# Nanobody variants against a bacterial DUF2493 domain-containing protein

Target sequence: MRILITGATTWHDDEAIRRELSKLGRAGTVVTGDTPGIDALAISVARELGFEVVPMKKNRADYRAFPGEGWKGLNVRMLETGVDLVLAFHADFDTPGCARGTRHAVELAQSAGIEVRVCRS

Starting nanobody (VHH): EVQLVESGGGLVQPGRSLTLSCAASGFTERGYLMGWYRQAPGKQRELVAAIIGGFLDYADSVKGRFTISRDNAKNSIYLQMNSLRPEDTALYYCAAFDFSPGDDEYWGQGTQVTVSS

The two are predicted to dock like this:
Amino acid sequence: MRILITGATTWHDDEAIRRELSKLGRAGTVVTGDTPGIDALAISVARELGFEVVPMKKNRADYRAFPGEGWKGLNVRMLETGVDLVLAFHADFDTPGCARGTRHAVELAQSAGIEVRVCRS
Amino acid sequence: EVQLVESGGGLVQPGRSLTLSCAASGFTERGYLMGWYRQAPGKQRELVAAIIGGFLDYADSVKGRFTISRDNAKNSIYLQMNSLRPEDTALYYCAAFDFSPGDDEYWGQGTQVTVSS
């Protein structure tokens, strides 16, 4: 099972991440970006729980395909690895103008029929 | 040799629809991002819609109005443009990008879409 974890760069609640990963009832692979907040916490928690972790970074092709919005390219590449589930952690997910990267990943996953769970708190 | 050829542009009234086509030759690879880009006079080229594998992405300005699709048997992608607005006036390009660090990108010649009364 391959899980994309995404969310706020200000996310600090590692217990929320632990809770959601523990619900899966088995280990697997966690894909993340390489930013502070959610990605850093997700890496730590997932390794503690016995998941394999695949952190990914924006590259030049992301920026060329998505001028000025290279983060969109990273989201696409993370999902294209064969993600089965997206876990999104963002307190401001429902706030207009906020959570742009997280919402993009969630919307992409939903359009492809990938299960999404959003944790606001 | 990779070639991308756009068609389907034209002059239309606001509120009408157009379908753009992009015929690709020389590859049909699952690993390429293919997309539609547009450039209006005096503006930077911007992404309109992209498709890679099963994933679709749209610019915010066109969500709900434009739909990208792929026909693998014909090696083609399409852009269905509904509820066209004058702000959609631009030269529309088909492009393909090798999304890994090897870095090929390919562009079509462009097809003009003009939306005016």

The site on this DUF2493 protein is mostly helical. At one end, target A65 and F66 form a nonpolar patch beside the charged R64. Binder L33, Y37, L47, F97 and F99 gather around the patch, with Y37 hydrogen-bonding to the backbone of target A65, while binder D103 and E105 form salt bridges with R64.

At the other end, binder I52 and F55 in CDR2 cover target V76, L79, E80, L108, A112 and I114. Binder D57 pairs with target K72 and H104, and binder K63 with target E107. Numbering runs sequentially along each chain and follows no antibody scheme.

All structures and outcomes here are computed predictions, with no experiment behind them. Each variant is built on and compared with the working design, meaning the best one so far.

## G53E/F99V/E105F

If the binder acquires G53E/F99V/E105F, the complex is predicted to be far less stable, and it has no reliable pose. Binder G53 lies at the edge of target E80, where a glutamate could be repelled. Valine shrinks the side chain covering target A61, A65 and R77, and phenylalanine cannot keep the salt bridge to target R64. Their separate effects are unknown.

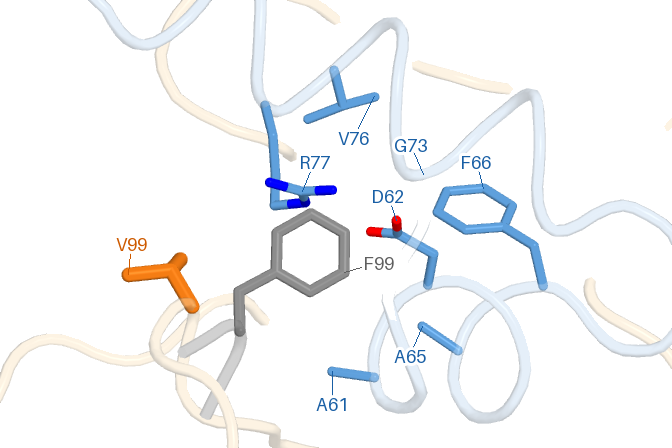
F99V laid onto the earlier pose, with the old side chain gray, the new one orange and target residues, including A61, A65 and R77, blue. The close-ups each come from a single predicted structure, whose polar contacts are dashed; the text goes by what most predictions agree on, which may be fewer bonds.

## F97D

Variant F97D is modelled as a severely compromised binder. Binder F97, in CDR3, rests against target R64 and A65, and with aspartate there the nanobody cannot be placed with confidence. An acid near arginine looks attractive, but this position probably needs nonpolar surface against the alanine and the arginine's carbon chain.

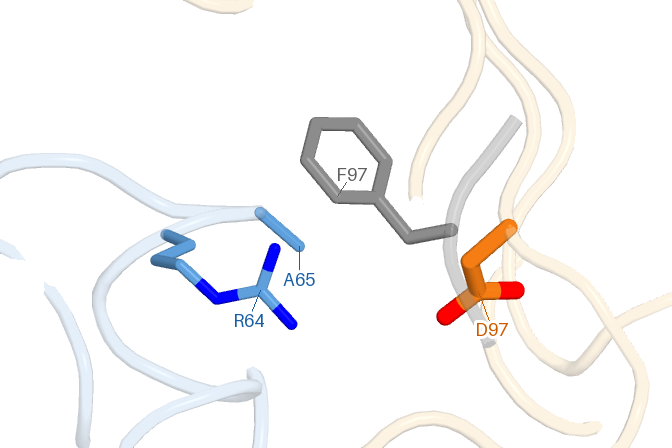
F97D laid onto the earlier pose, beside target R64 and A65.

## F97Y

F97Y is a large loss for predicted binding. Tyrosine retains the ring that meets target R64 and A65, yet no dependable pose emerges. Only a hydroxyl is added, which suggests that the ring tip has little room or no partner for a polar group.

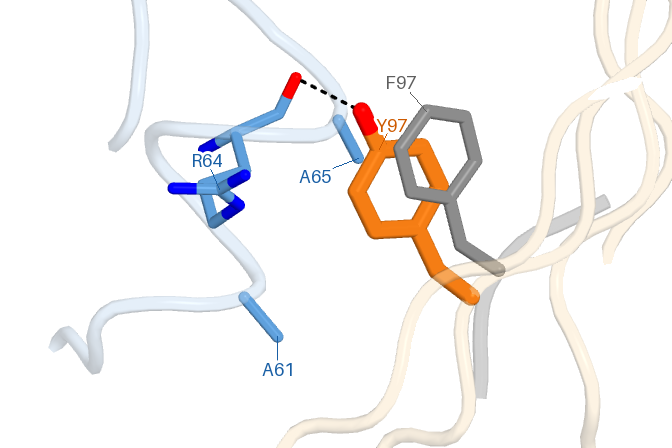
F97Y with target A61, R64 and A65.

## F99Y

With F99Y in the binder, the complex is expected to be about as stable as before. This CDR3 ring still lies against target A61 and R77 and exchanges A65 for D62. The hydroxyl seems easier to accommodate among these charged neighbors, but it brings no clear advantage, so the starting sequence remains the working design.

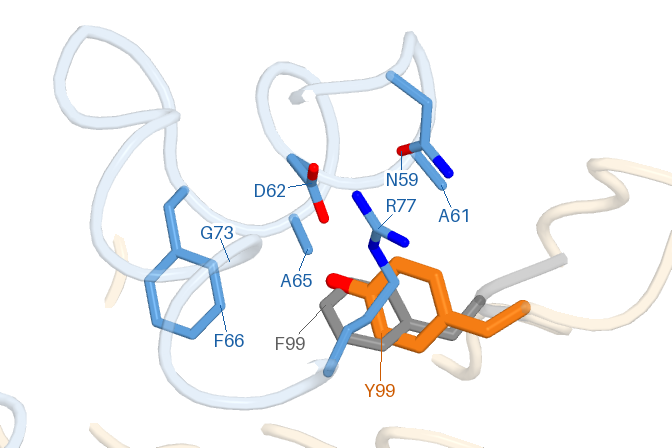
F99Y among target A61, D62, A65 and R77.

## L33Q/G54M/D57T

Variant L33Q/G54M/D57T is predicted to be a much poorer binder, without a trustworthy pose. Binder L33, in CDR1, gives up a hydrophobic side chain against target A65 and F66. Binder D57 loses the carboxylate that pairs with target K72 and hydrogen-bonds to H104. Binder G54 has no lasting contact to lose, although methionine adds bulk. Any of these could contribute.

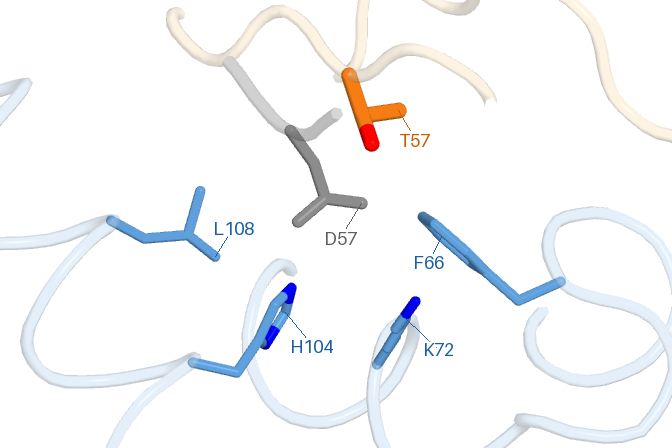
D57T with target F66, K72, H104 and L108.

## D98W

D98W is a predicted loss for binding, and the pose becomes uncertain. Binder D98 only grazes target A61 and R64, so its contacts do not explain the result. A bulky indole might disturb the loop that positions binder F97 and F99.

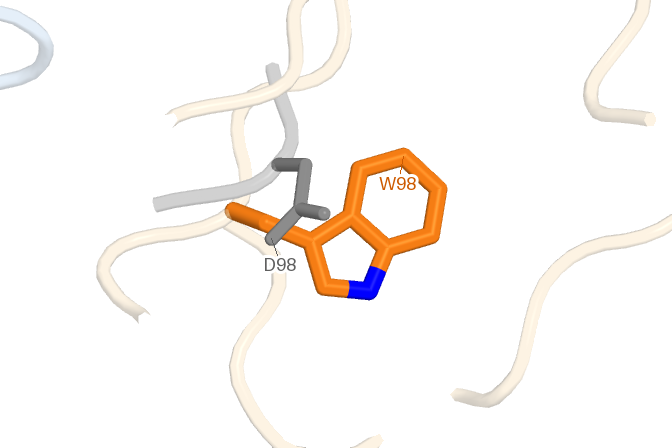
D98W, with no target residue near enough to be drawn.

## F55I

Once the binder acquires F55I, the computed complex is more stable. The phenylalanine spreads over target L79, E80, L108, A112 and I114, whereas isoleucine sits on V76, L79 and L108. A compact, branched side chain may fit this aliphatic cluster better.

Binder D57 also gains contact with target L108 but loses its salt bridge to K72, while binder L33 and I52 come away from target A65 and V76, respectively. Losing contacts evidently need not make a design worse. F55I enters the working design.

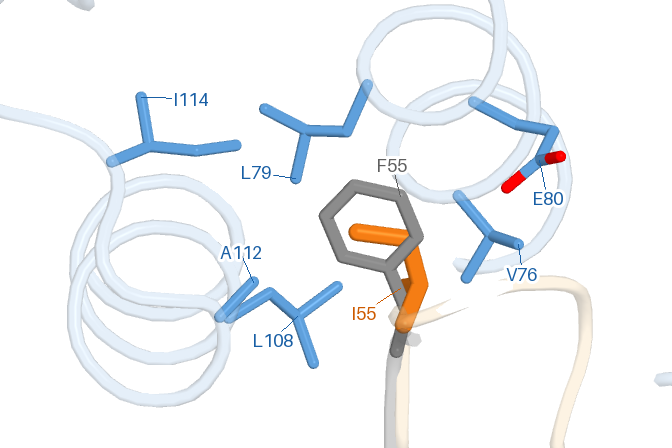
F55I among target V76, L79, E80, L108, A112 and I114.

## L56Y/F97T/F99P

Variant L56Y/F97T/F99P is modelled as a badly weakened binder with no settled placement. CDR3 loses the rings at 97 and 99 that face the target's A61 to A65 stretch, and proline also constrains the backbone. Binder L56 merely brushes target L108. The earlier single edits at 97 make F97T a suspect, though it is not isolated here.

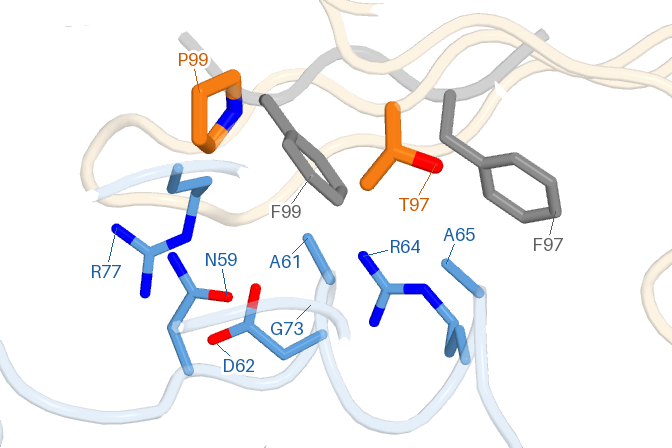
F97T and F99P near target A61, R64, A65 and R77.

## L56W/F97I/E105Y

L56W/F97I/E105Y is a heavy loss for computed binding, again without a credible pose. Isoleucine keeps binder position 97 hydrophobic but lacks a flat face, and tyrosine at 105 removes a negative charge. Both edits alter partners of target R64, which may explain the loss, though the added bulk at binder 56 could also matter.

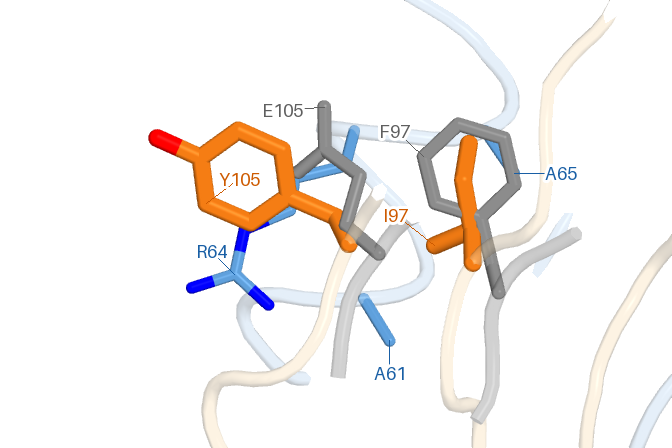
F97I and E105Y with target A61, R64 and A65.

## D103Q

Assuming the binder takes D103Q, predicted stability stays about the same. In the working design, binder D103 only skims target R64, and glutamine makes no persistent contact. The acid at this CDR3 position appears dispensable, but the edit is not carried forward.

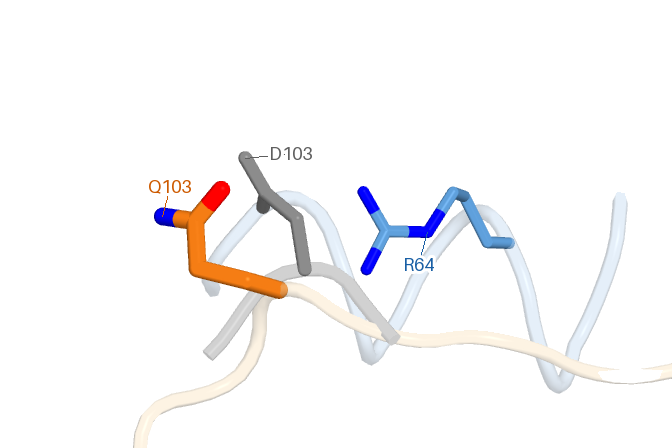
D103Q beside target R64.

## L56T/D57E/S100G

Variant L56T/D57E/S100G is predicted to be a compromised binder. Binder E57 keeps its contact with target F66 and its hydrogen bond to H104, and it restores the K72 salt bridge while leaving L108. Binder 56 still just reaches target L108, position 100 remains without steady contact, and binder E105 gains packing against target R64.

The longer acid may fit less well, or glycine may loosen CDR3, but the contacts do not settle the cause. The regained salt bridge is not enough to make this combination favorable.

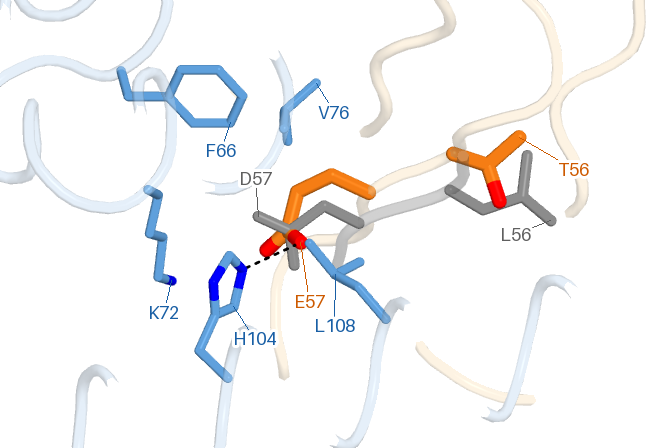
D57E and L56T with target F66, K72, H104 and L108.

## F97E

F97E is a major predicted loss for binding and yields no reliable pose. Glutamate reaches farther than aspartate, yet it too fails to replace the ring against target R64 and A65. Together with F97D and F97Y, this points to a need for a closely fitting nonpolar side chain.

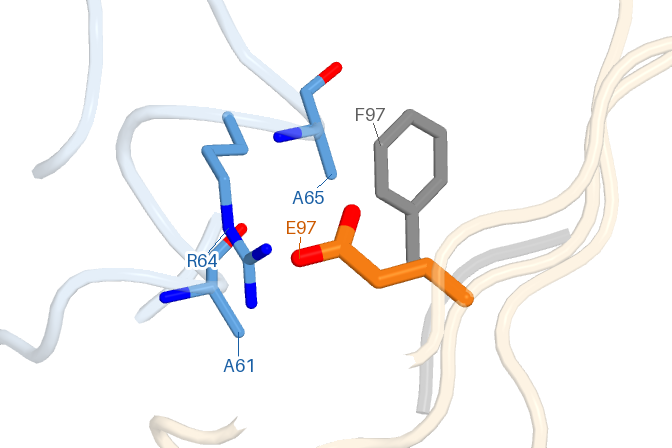
F97E laid onto the earlier pose, near target A61, R64 and A65.

## I55W

If the binder acquires I55W, the modelled complex is less stable. The pose shifts, and tryptophan lies on target F66, H104 and L108, away from V76 and L79. Binder D57 loses its hold on target H104 and L108, although it regains K72. Binder F99 picks up target V76, while binder R45 comes near the like-charged target R64.

The indole is probably too large for the space isoleucine occupies, consistent with phenylalanine also ranking below isoleucine. The working design keeps I55.

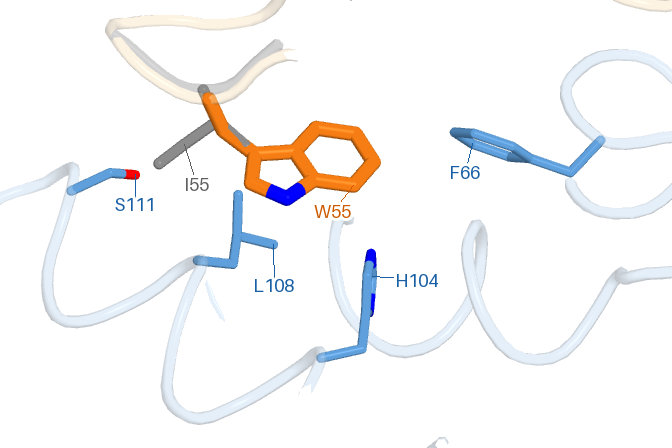
I55W with the old binder laid onto the new pose, showing target F66, H104, L108 and S111.

## I52L

Variant I52L is predicted to be an improved binder. In the working design, binder I52 rests on target E80, whereas leucine reaches V76 and R77 as well. Binder I55 also gains contact with target E80, and binder E105 with target R64.

Leucine and isoleucine are isomers, so shape is the likely explanation: branching farther from the backbone may put the methyl groups against more of the helix. I52L joins F55I in the working design.

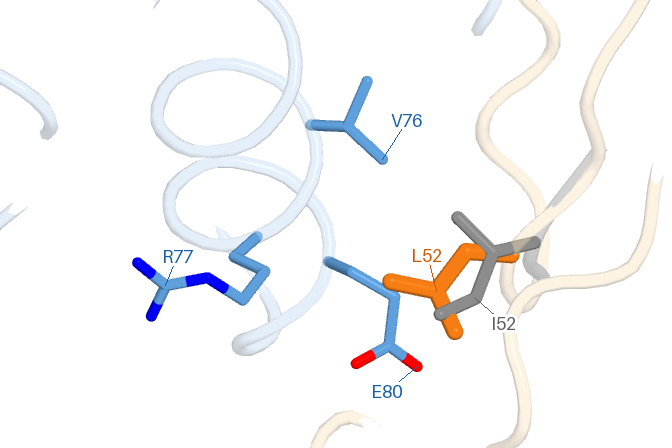
I52L against target V76, R77 and E80.

## G54R/L56T/F99V

G54R/L56T/F99V is a gain for predicted binding. Binder G54 has only a glancing contact with target A112, whereas R54 makes a backbone hydrogen bond to target E80. Its positive charge may also suit that acidic neighbor, though no salt bridge appears. Binder T56, like leucine, remains at the fringe of target L108, and binder V99 keeps target R77 while releasing A61. Elsewhere, binder L33 regains target A65, and binder D103 loses a backbone hydrogen bond to target R64.

The new bond is a plausible contributor, but no edit here is tested alone. L56T and F99V both appeared in poorer variants, which shows how little a combined result says about each member. All three edits pass into the working design.

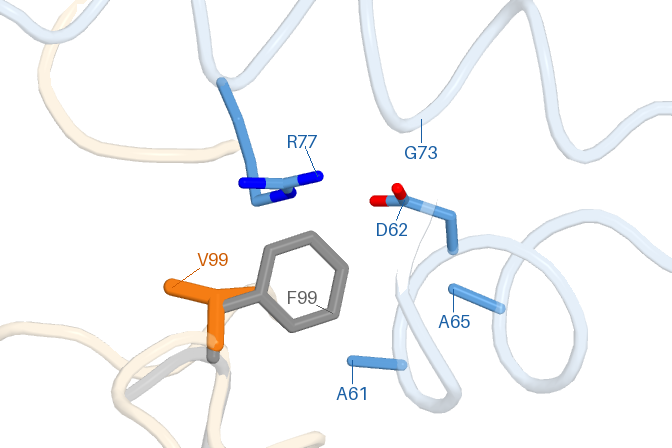
F99V near target A61, A65 and R77.

## L52D

With L52D in the binder, the complex is expected to be far less stable, and no convincing pose remains. Binder L52 lies across target V76, R77 and E80. Aspartate removes that nonpolar cover and brings a negative charge near E80, costs that probably outweigh any attraction to R77.

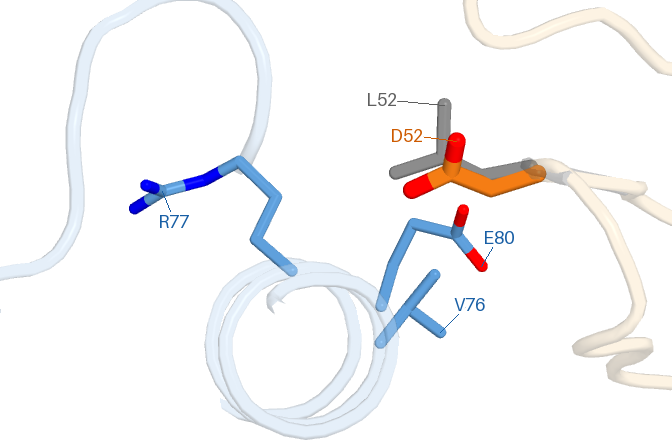
L52D laid onto the earlier pose, with target V76, R77 and E80.

## E105N

Variant E105N is modelled as a binder roughly equivalent to the working design. Binder E105 both lies against target R64 and forms a salt bridge with it, whereas asparagine hardly reaches it. Binder D103 recovers its backbone hydrogen bond to that arginine, which may compensate. Exposed salt bridges also often contribute little because water competes for both charges. E105 stays.

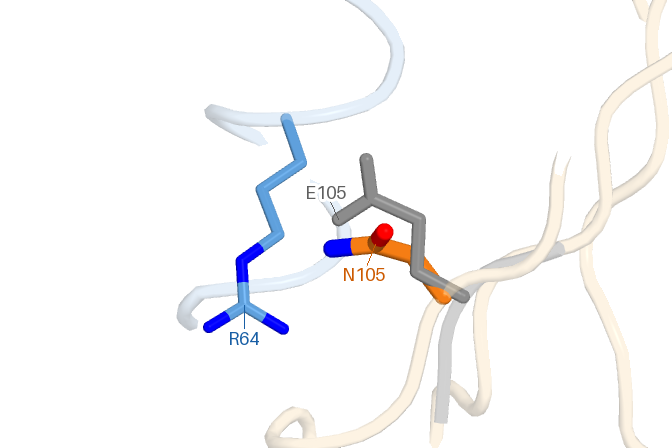
E105N beside target R64.

## L33W

L33W is a loss for computed binding. Tryptophan retains leucine's contacts with target A65 and F66 and extends to A61, G73 and V76, while binder D57 gains contact with target F66. However, binder V99 leaves target R77, and binder E105 loses its salt bridge to target R64. The large ring may win its wider footprint by crowding CDR3, and the edit is not kept.

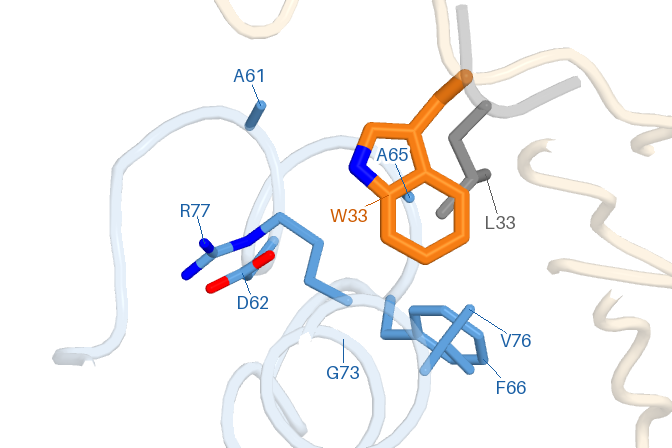
L33W among target A61, A65, F66, G73 and V76.

## I52L/G54R/F55I/L56T/F99V

The best design overall carries I52L/G54R/F55I/L56T/F99V. It is predicted to bind far better than the starting nanobody, and its interface is modelled with confidence.

Final sequence: EVQLVESGGGLVQPGRSLTLSCAASGFTERGYLMGWYRQAPGKQRELVAAILGRITDYADSVKGRFTISRDNAKNSIYLQMNSLRPEDTALYYCAAFDVSPGDDEYWGQGTQVTVSS

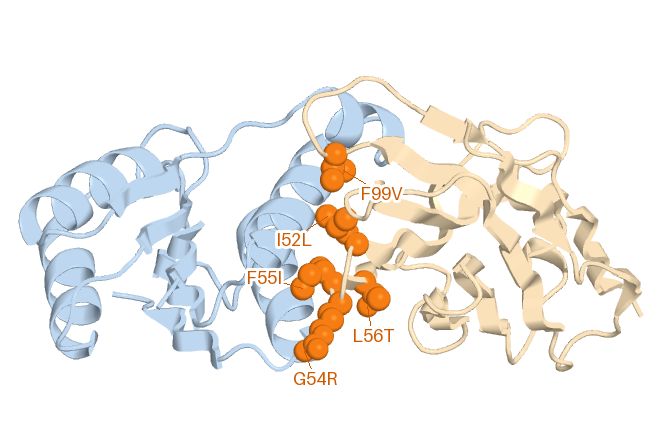
The whole final complex, with the target pale blue, the binder pale orange and the side chains that differ from the start as orange spheres.

## What this target wants from a binder

Against target V76, R77, L79, E80 and L108, the predictions favor medium-sized aliphatic side chains in CDR2. Leucine is preferred to isoleucine at binder 52, where aspartate is strongly disfavored. At binder 55, isoleucine is preferred to both phenylalanine and tryptophan. Binder R54, T56 and V99 are supported only as a set.

Around target R64, A65 and F66, the predictions favor phenylalanine at binder 97 and leucine at 33. Every variant that replaces F97 fares far worse, even with tyrosine, whereas position 99 tolerates that same edit. Binder Y37, L47 and A50 complete this patch, and binder K63 pairs with target E107, but none of them is varied.

Binder D57, which hydrogen-bonds to target H104, is worth keeping, although its replacements come only alongside other edits. Binder D103 and E105 form salt bridges with target R60 and R64 in the final model, yet each accepts a neutral amide in the design where it is tried.

Overall, the predictions favor a close nonpolar fit over added bulk or charge pairing. They argue against acids at binder 52 and 97, and against tryptophan at 33, 55 and 98.